Researcher: The target is an Spx/MgsR family RNA polymerase-binding regulatory protein from Enterococcus.

Target sequence: MIKVYYLSKTNSGRTAMRWLENHNLEYVDRKITKKNPIKVHEIKKILALAENGFDDLINARTKKFQALEINENECSTEYLIGILIQNPSVIKLPIIIDEKKIVIGFNEREIRCFLSKEYRRTQLLDSGSYYLEE

Starting minibinder: MSDLERIRAYEDPRNRNYPPARDMRAIYRRALRDPEFRREVIETIAGMSEAAINRLFRRQAPFYLLYEEALAEARQ

Folding the sequences together gives this model.
């Protein structure tokens, strides 16, 4: 099951969910709020799939993150997880994730990874550029 | 360069000397399948400097998850 993590009112979060709907992909709307914050087990699942770990997750350009003055050599993993939970604005969002795949941020090319092989094969046959090797 | 040497590369603070992410993920997947190799990985990480461990876990977070699970198992 695809899950979409987002903070309220972001254009890219809405665009990601609209894209999934337009491609008939089911997903769970996972809004991060003060009353329903991102949890440790959710961050751990994301980190298990993120190709570059926290570098994929942290928006280091935010004023909130820069004010923390994090030193990689002295900052434990548990401390970073706590930072993300307490300061969700420093997380690169939206996050589109399932059991095996993750896309961080909305990118139309990357989000296509959630389409089935059969759907992608049909699209290529319609264009006349595909041969069957699967 | 051996898989354990790739993990130890994080002793160098310069990130340009780190192995490609796909190589590190292959090591992680091998550790999931092979309990003896997983033990070697955990022992290698435990012998690294704290700064190197922090650099490894920040960039290759599956190794943090692996290490944390190993610590939890040891406490049982």
């Amino acid at each position: 099951m695809i899950k979409v993590y987002y903070l309220s009112k972001t254009n890219s979060g809405r665009t990601a969910m609209r894209w999934l709907e337009n491609h008939n992909l089911e997903y769970v709307d996972r809004k991060i709020t003060k009353k329903n914050p991102i949890k440790v087990h959710e961050i751990k699942k994301i980190l298990a799939l993120a190709e570059n770990g926290f570098d994929d997750l942290i928006n280091a350009r935010t004023k909130k993150f820069q004010a923390l003055e994090i030193n990689e050599n002295e900052c434990s993993t548990e401390y970073l997880i706590g930072i993300l939970i307490q300061n969700p604005s420093v997380i690169k969002l939206p996050i589109i994730i399932d059991e095996k795949k993750i896309v961080i941020g909305f990118n139309e090319r990357e989000i296509r990874c959630f389409l089935s092989k059969e759907y992608r094969r049909t699209q290529l046959l319609d264009s006349g550029s595909y041969y069957l090797e699967e | 360069m051996s898989d354990l040497e790739r993990i130890r590369a994080y002793e160098d603070p310069r990130n340009r000397n780190y192995p490609p992410a796909r190589d590190m993920r292959a090591i992680y997947r091998r550790a999931l399948r092979d309990p003896e190799f997983r033990r070697e990985v955990i022992e290698t990480i435990a012998g690294m400097s704290e700064a190197a461990i922090n650099r490894l876990f920040r960039r290759q977070a599956p190794f943090y998850l692996l290490y944390e699970e190993a610590l939890a198992e040891a406490r049982q």

Modeller: Every structure here, and every gain, loss or tie in binding, is computed rather than measured.

Researcher: True or false: with R58K, the binder no longer binds as well as the starting design, our reference.

Modeller: False; predicted binding is about the same. In binder helix 4, R58 packs against target F54, E72 and L80, forms a salt bridge with D55, and hydrogen-bonds backbone to backbone with F54. Lysine keeps the charge and most of this. It gives up L80 but adds a salt bridge to E72 and a hydrogen bond to N73, while neighbouring binder residues lose contacts with N73. The exchanges seem to cancel, and the reference stays.

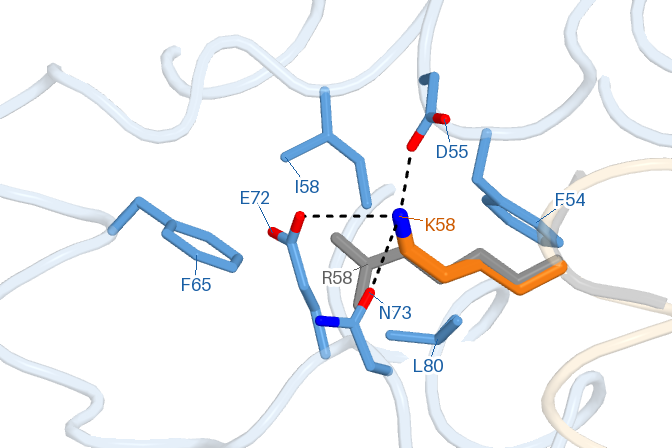
R58K near target F54, D55, E72, N73 and L80, with the old side chain gray, the new one orange and target residues blue. Only one of the repeated predictions is pictured each time, with dashes for its possible hydrogen bonds; the description keeps to bonds found in a majority of the models.

Researcher: Should A51L+R58L be avoided?

Modeller: Yes, predicted binding drops sharply. Binder A51, also in helix 4, rests against target N73. The leucines add bulk there and remove R58's charge, but the mutant has no reliable bound structure, and neither can be blamed individually.

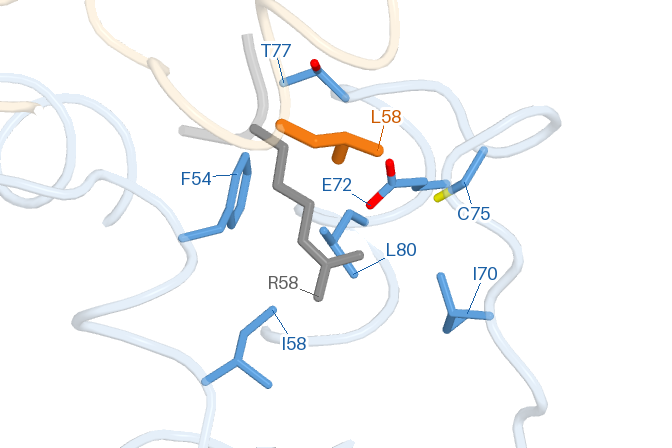
R58L with target F54, E72 and L80.

Researcher: Categorise N54D: affinity-enhancing, affinity-reducing or affinity-neutral.

Modeller: Strongly affinity-reducing in the prediction, with no dependable placement on the target. Binder N54 hydrogen-bonds to the backbone of target N73 and packs against C75. Aspartate has a similar shape, but it cannot donate a side-chain hydrogen bond and brings negative charge near target E72 and E74. Either could explain the loss.

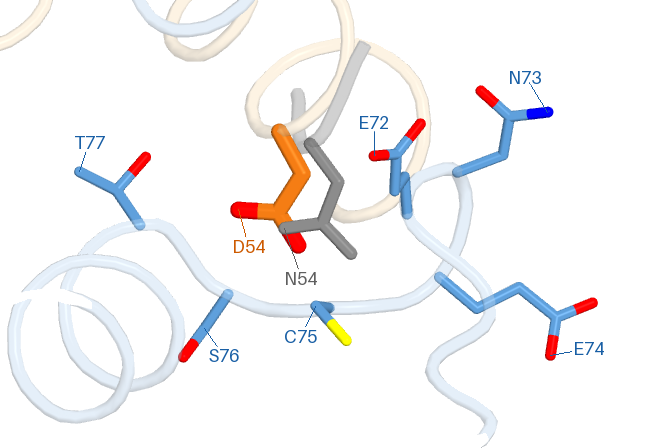
N54D beside target E72, N73, E74 and C75.

Researcher: Is A51T+R58E neutral as far as binding goes?

Modeller: No, it's predicted to be very detrimental, and the binding mode becomes uncertain. Glutamate reverses the charge that paired with target D55, so repulsion is plausible, though the branched threonine beside target N73 may contribute.

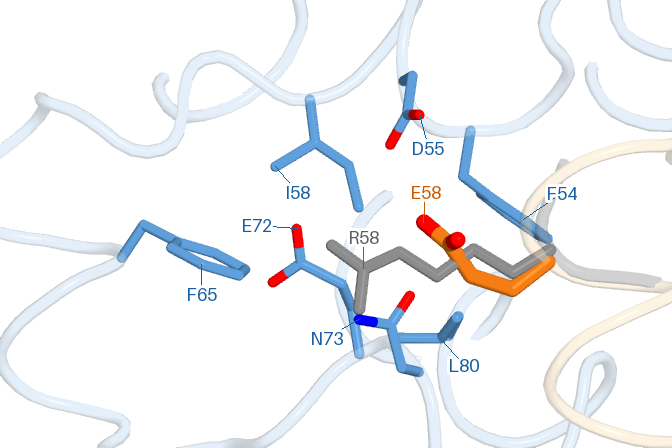
R58E with target F54, D55 and E72.

Researcher: Would ordering R58Y give me a better binder than I have now?

Modeller: Yes, a much better one by prediction. Tyrosine loses the salt bridge to target D55 but keeps the backbone bond to F54 and the packing against F54, E72 and L80. Binder N54 and R55 gain packing against target N73, while A51 loosens from it and Y64 loses target I81. Positive charge is evidently dispensable here, and a broad ring probably suits this partly hydrophobic patch better than a flexible chain. This mutant becomes the reference.

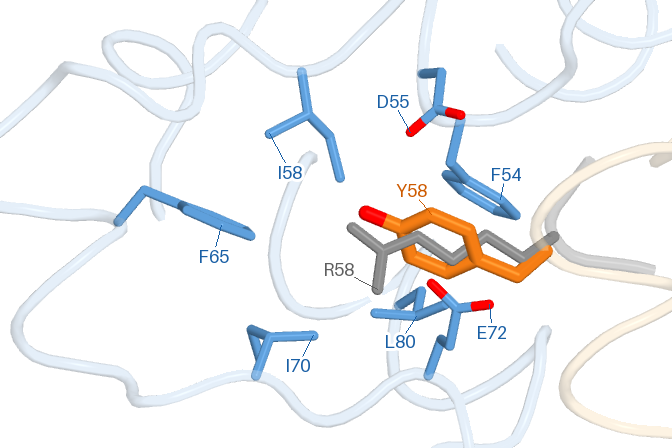
R58Y among target F54, D55, E72 and L80.

Researcher: True or false: with Y64V, the binder no longer binds as well as the reference.

Modeller: True, it's predicted to bind far less well. In binder helix 5, Y64 lies against target T77 and E78 and hydrogen-bonds to E78. Valine is short and has no hydroxyl, which may be why no convincing complex emerges.

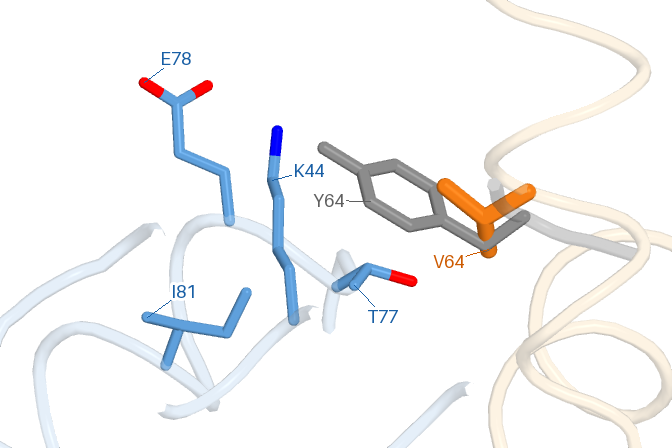
Y64V near target T77, E78 and I81.

Researcher: Should A51I be avoided?

Modeller: Yes, modelled binding drops. The reference's A51 only grazes target N73, whereas isoleucine packs against it, so the contacts don't explain the decline. A bulky hydrophobic group may simply be a poor partner for this polar loop.

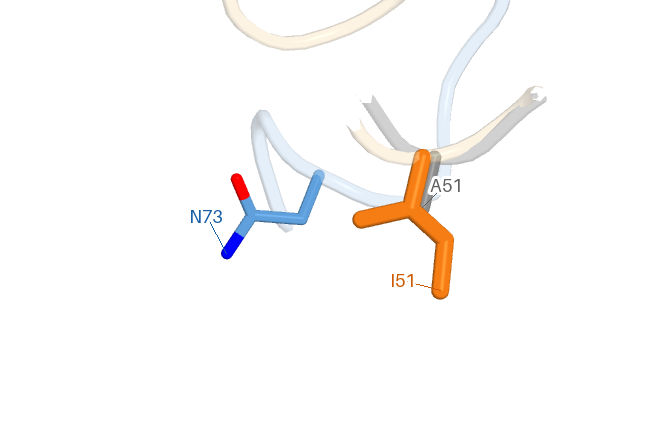
A51I next to target N73.

Researcher: How would you categorise E43A+A46L?

Modeller: Affinity-neutral, as computed. Both positions are in binder helix 3, and neither holds a lasting contact with the target before or after. The reference is unchanged.

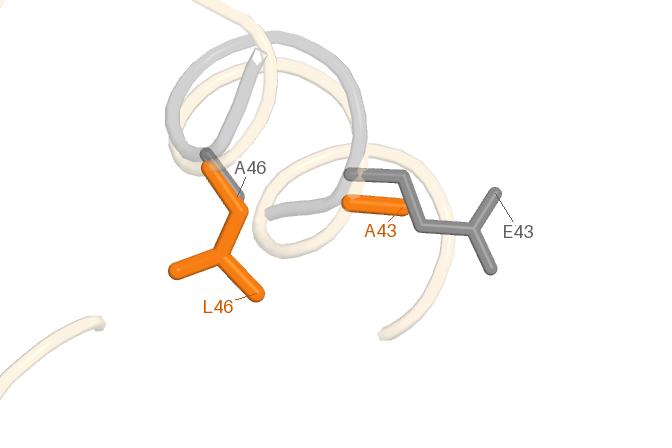
E43A+A46L, with no target residue close enough to draw.

Researcher: Is L65I a neutral change?

Modeller: Yes, it's predicted to be neutral. In binder helix 5, leucine and isoleucine both pack against target K44 and A48, so either hydrophobic shape seems to serve. Binder R25 gains a salt bridge to target E51, without evident benefit. L65 stays.

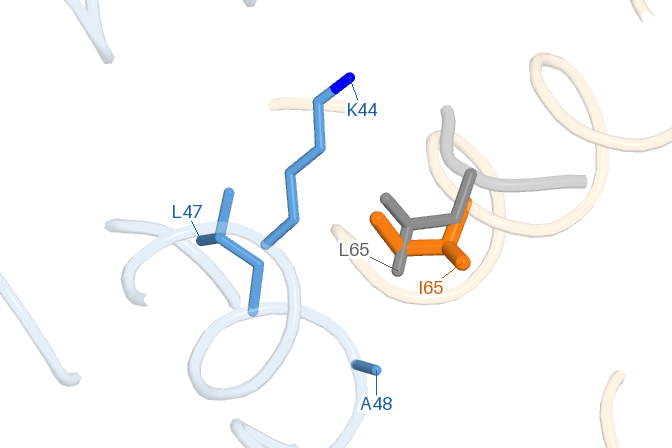
L65I with target K44, L47 and A48.

Researcher: Would ordering D3A+A61G give me a better binder?

Modeller: Yes, the prediction is a far better one. Binder position 3, in helix 1, has no persistent target contact with either residue. In helix 5, A61 packs against target L47, which glycine hardly reaches. Meanwhile, binder R25 gains a hydrogen bond to the backbone of target L49, and A51 regains its packing against target N73. Removing a methyl group may let the binder settle differently, but neither mutation appears alone, so the credit belongs to the pair. Both join R58Y in the reference.

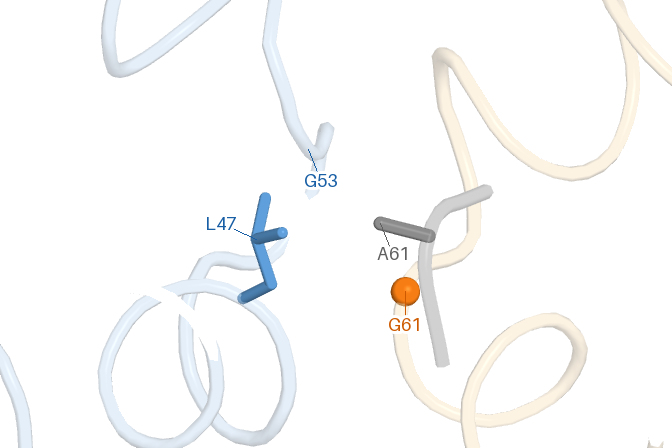
A61G near target L47 and G53.

Researcher: True or false: Y64H leaves the binder weaker than this reference.

Modeller: True, much weaker in the model. Histidine still touches target T77 but loses both the packing and the hydrogen bond with E78. A smaller aromatic ring apparently lacks tyrosine's reach.

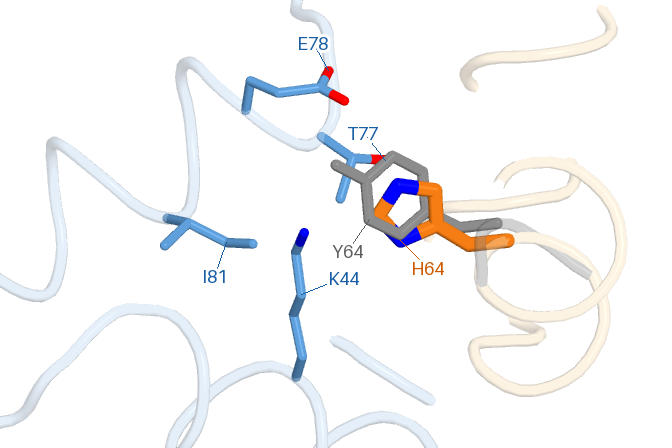
Y64H beside target T77 and E78.

Researcher: Should I avoid Y64P?

Modeller: Yes, expected binding falls steeply. Proline also keeps only target T77, and it may distort the binder's helix. Binder E68 is no longer close to the like charge of target E78, but any relief is evidently too small to compensate.

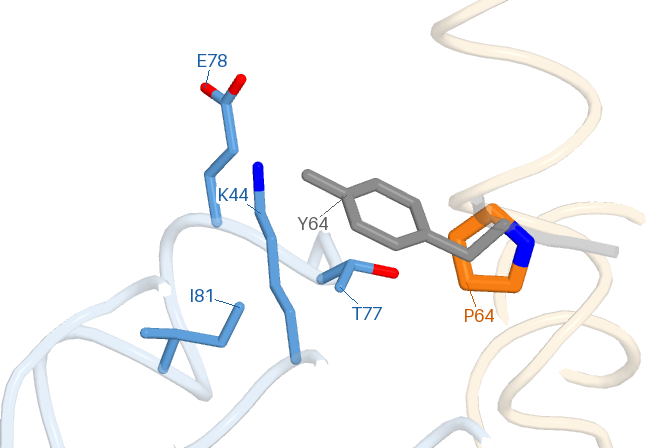
Y64P near target T77 and E78.

Researcher: Which category fits A51K+Y64E?

Modeller: Affinity-reducing, by a large predicted margin and with no trustworthy bound structure. Lysine puts a long chain beside target N73, and glutamate replaces the hydrogen-bond donor to target E78 with a like charge. Both could hurt, and their effects can't be separated.

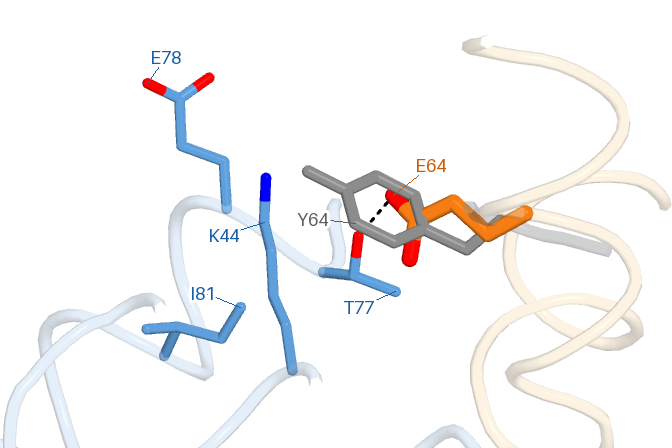
Y64E with target K44, T77 and E78.

Researcher: Is Y64R neutral for binding?

Modeller: No, it's computed to be highly detrimental, leaving the binder's position uncertain. Arginine could in principle pair with target E78, but opposite charge apparently cannot replace the fit of tyrosine's ring and hydroxyl.

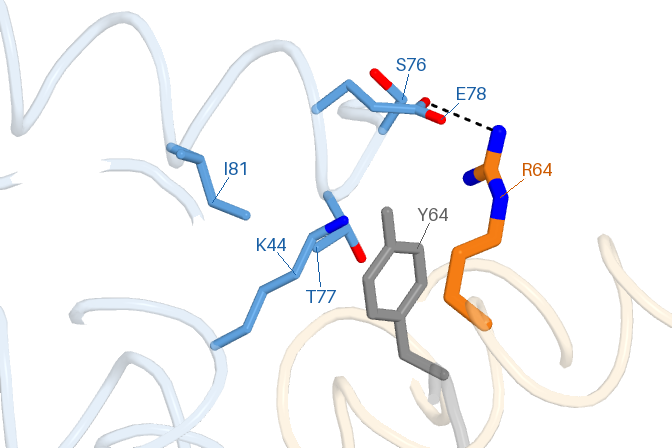
Y64R near target K44, T77 and E78.

Researcher: Would ordering R25K+Y64M get me a better binder?

Modeller: No, a far worse one by prediction. From binder helix 2, R25 hydrogen-bonds to the backbone of target A48, L49 and A50 and packs against L49. Lysine, lacking arginine's forked set of donors, holds none of these. Methionine touches target L47 and T77 but loses E78, and binder A51 and N54 stop packing against target N73. Other replacements of Y64 are damaging on their own, so R25K's share is unclear.

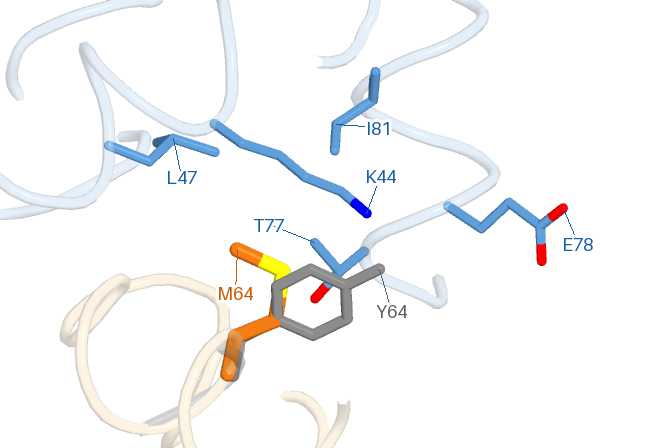
Y64M among target L47, T77 and E78.

Researcher: True or false: with R55Y+Y58N, the binder no longer binds as well as the reference.

Modeller: True, it's predicted to bind less well. In binder helix 4, Y55 keeps arginine's packing against target N73 but loses its hydrogen bond. N58 retains target F54 and L80 and adds hydrogen bonds to T77 and the backbone of E72 and C75, yet no longer packs against D55 or E72. Binder A51 and N54 also lose hold of target N73. The new bonds seem not to repay these losses, though either mutation could be responsible.

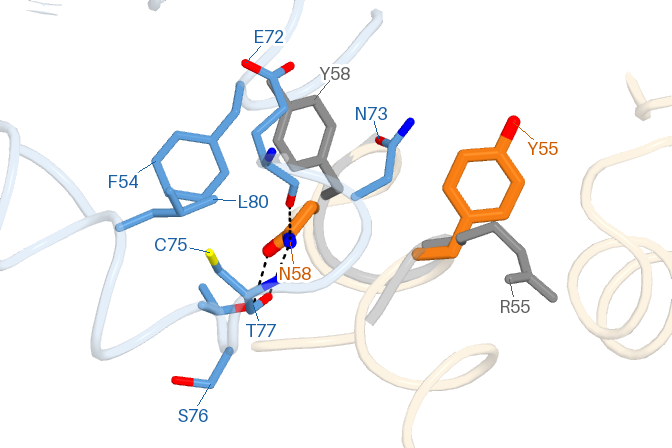
R55Y+Y58N with target F54, E72, N73, C75, T77 and L80.

Researcher: Which design is best overall?

Modeller: The one carrying D3A+R58Y+A61G. It has a confidently modelled interface and is predicted to bind far better than the starting design.

Its sequence is: MSALERIRAYEDPRNRNYPPARDMRAIYRRALRDPEFRREVIETIAGMSEAAINRLFYRQGPFYLLYEEALAEARQ

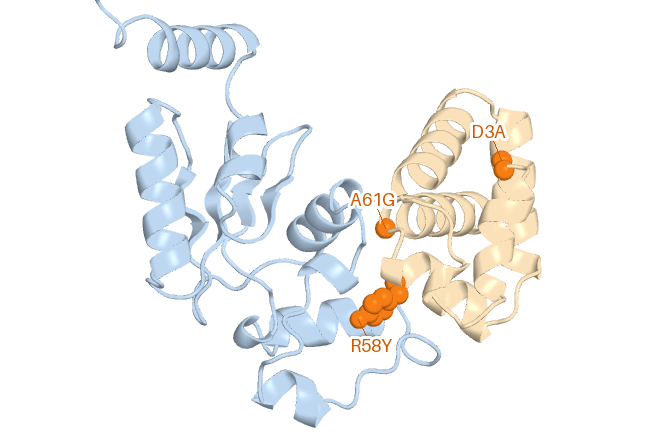
The final complex, with the target pale blue, the binder pale orange and side chains that differ from the start as orange spheres.

Researcher: What does this target want from a binder?

Modeller: The predictions favor tyrosine at binder position 58, covering target F54, E72 and L80, and at 64, lying on target T77 and bonding to E78. At the target's N73 loop, they favor a small residue at binder position 51 and asparagine at 54, with R55 adding a hydrogen bond. Binder position 65 takes leucine or isoleucine against target K44 and A48, and G61 is favored together with A3.

The modelled interface also uses binder R25 to grip the target backbone from A48 to A50, R59 to pair with target D55 and E72, and E68 to pair with target K44, though none of these is mutated alone.

The predictions argue against replacing binder Y64, putting aspartate at 54 or adding bulk at 51, and, less certainly, against an acid at 58. Extra contacts alone are no assurance of better predicted binding.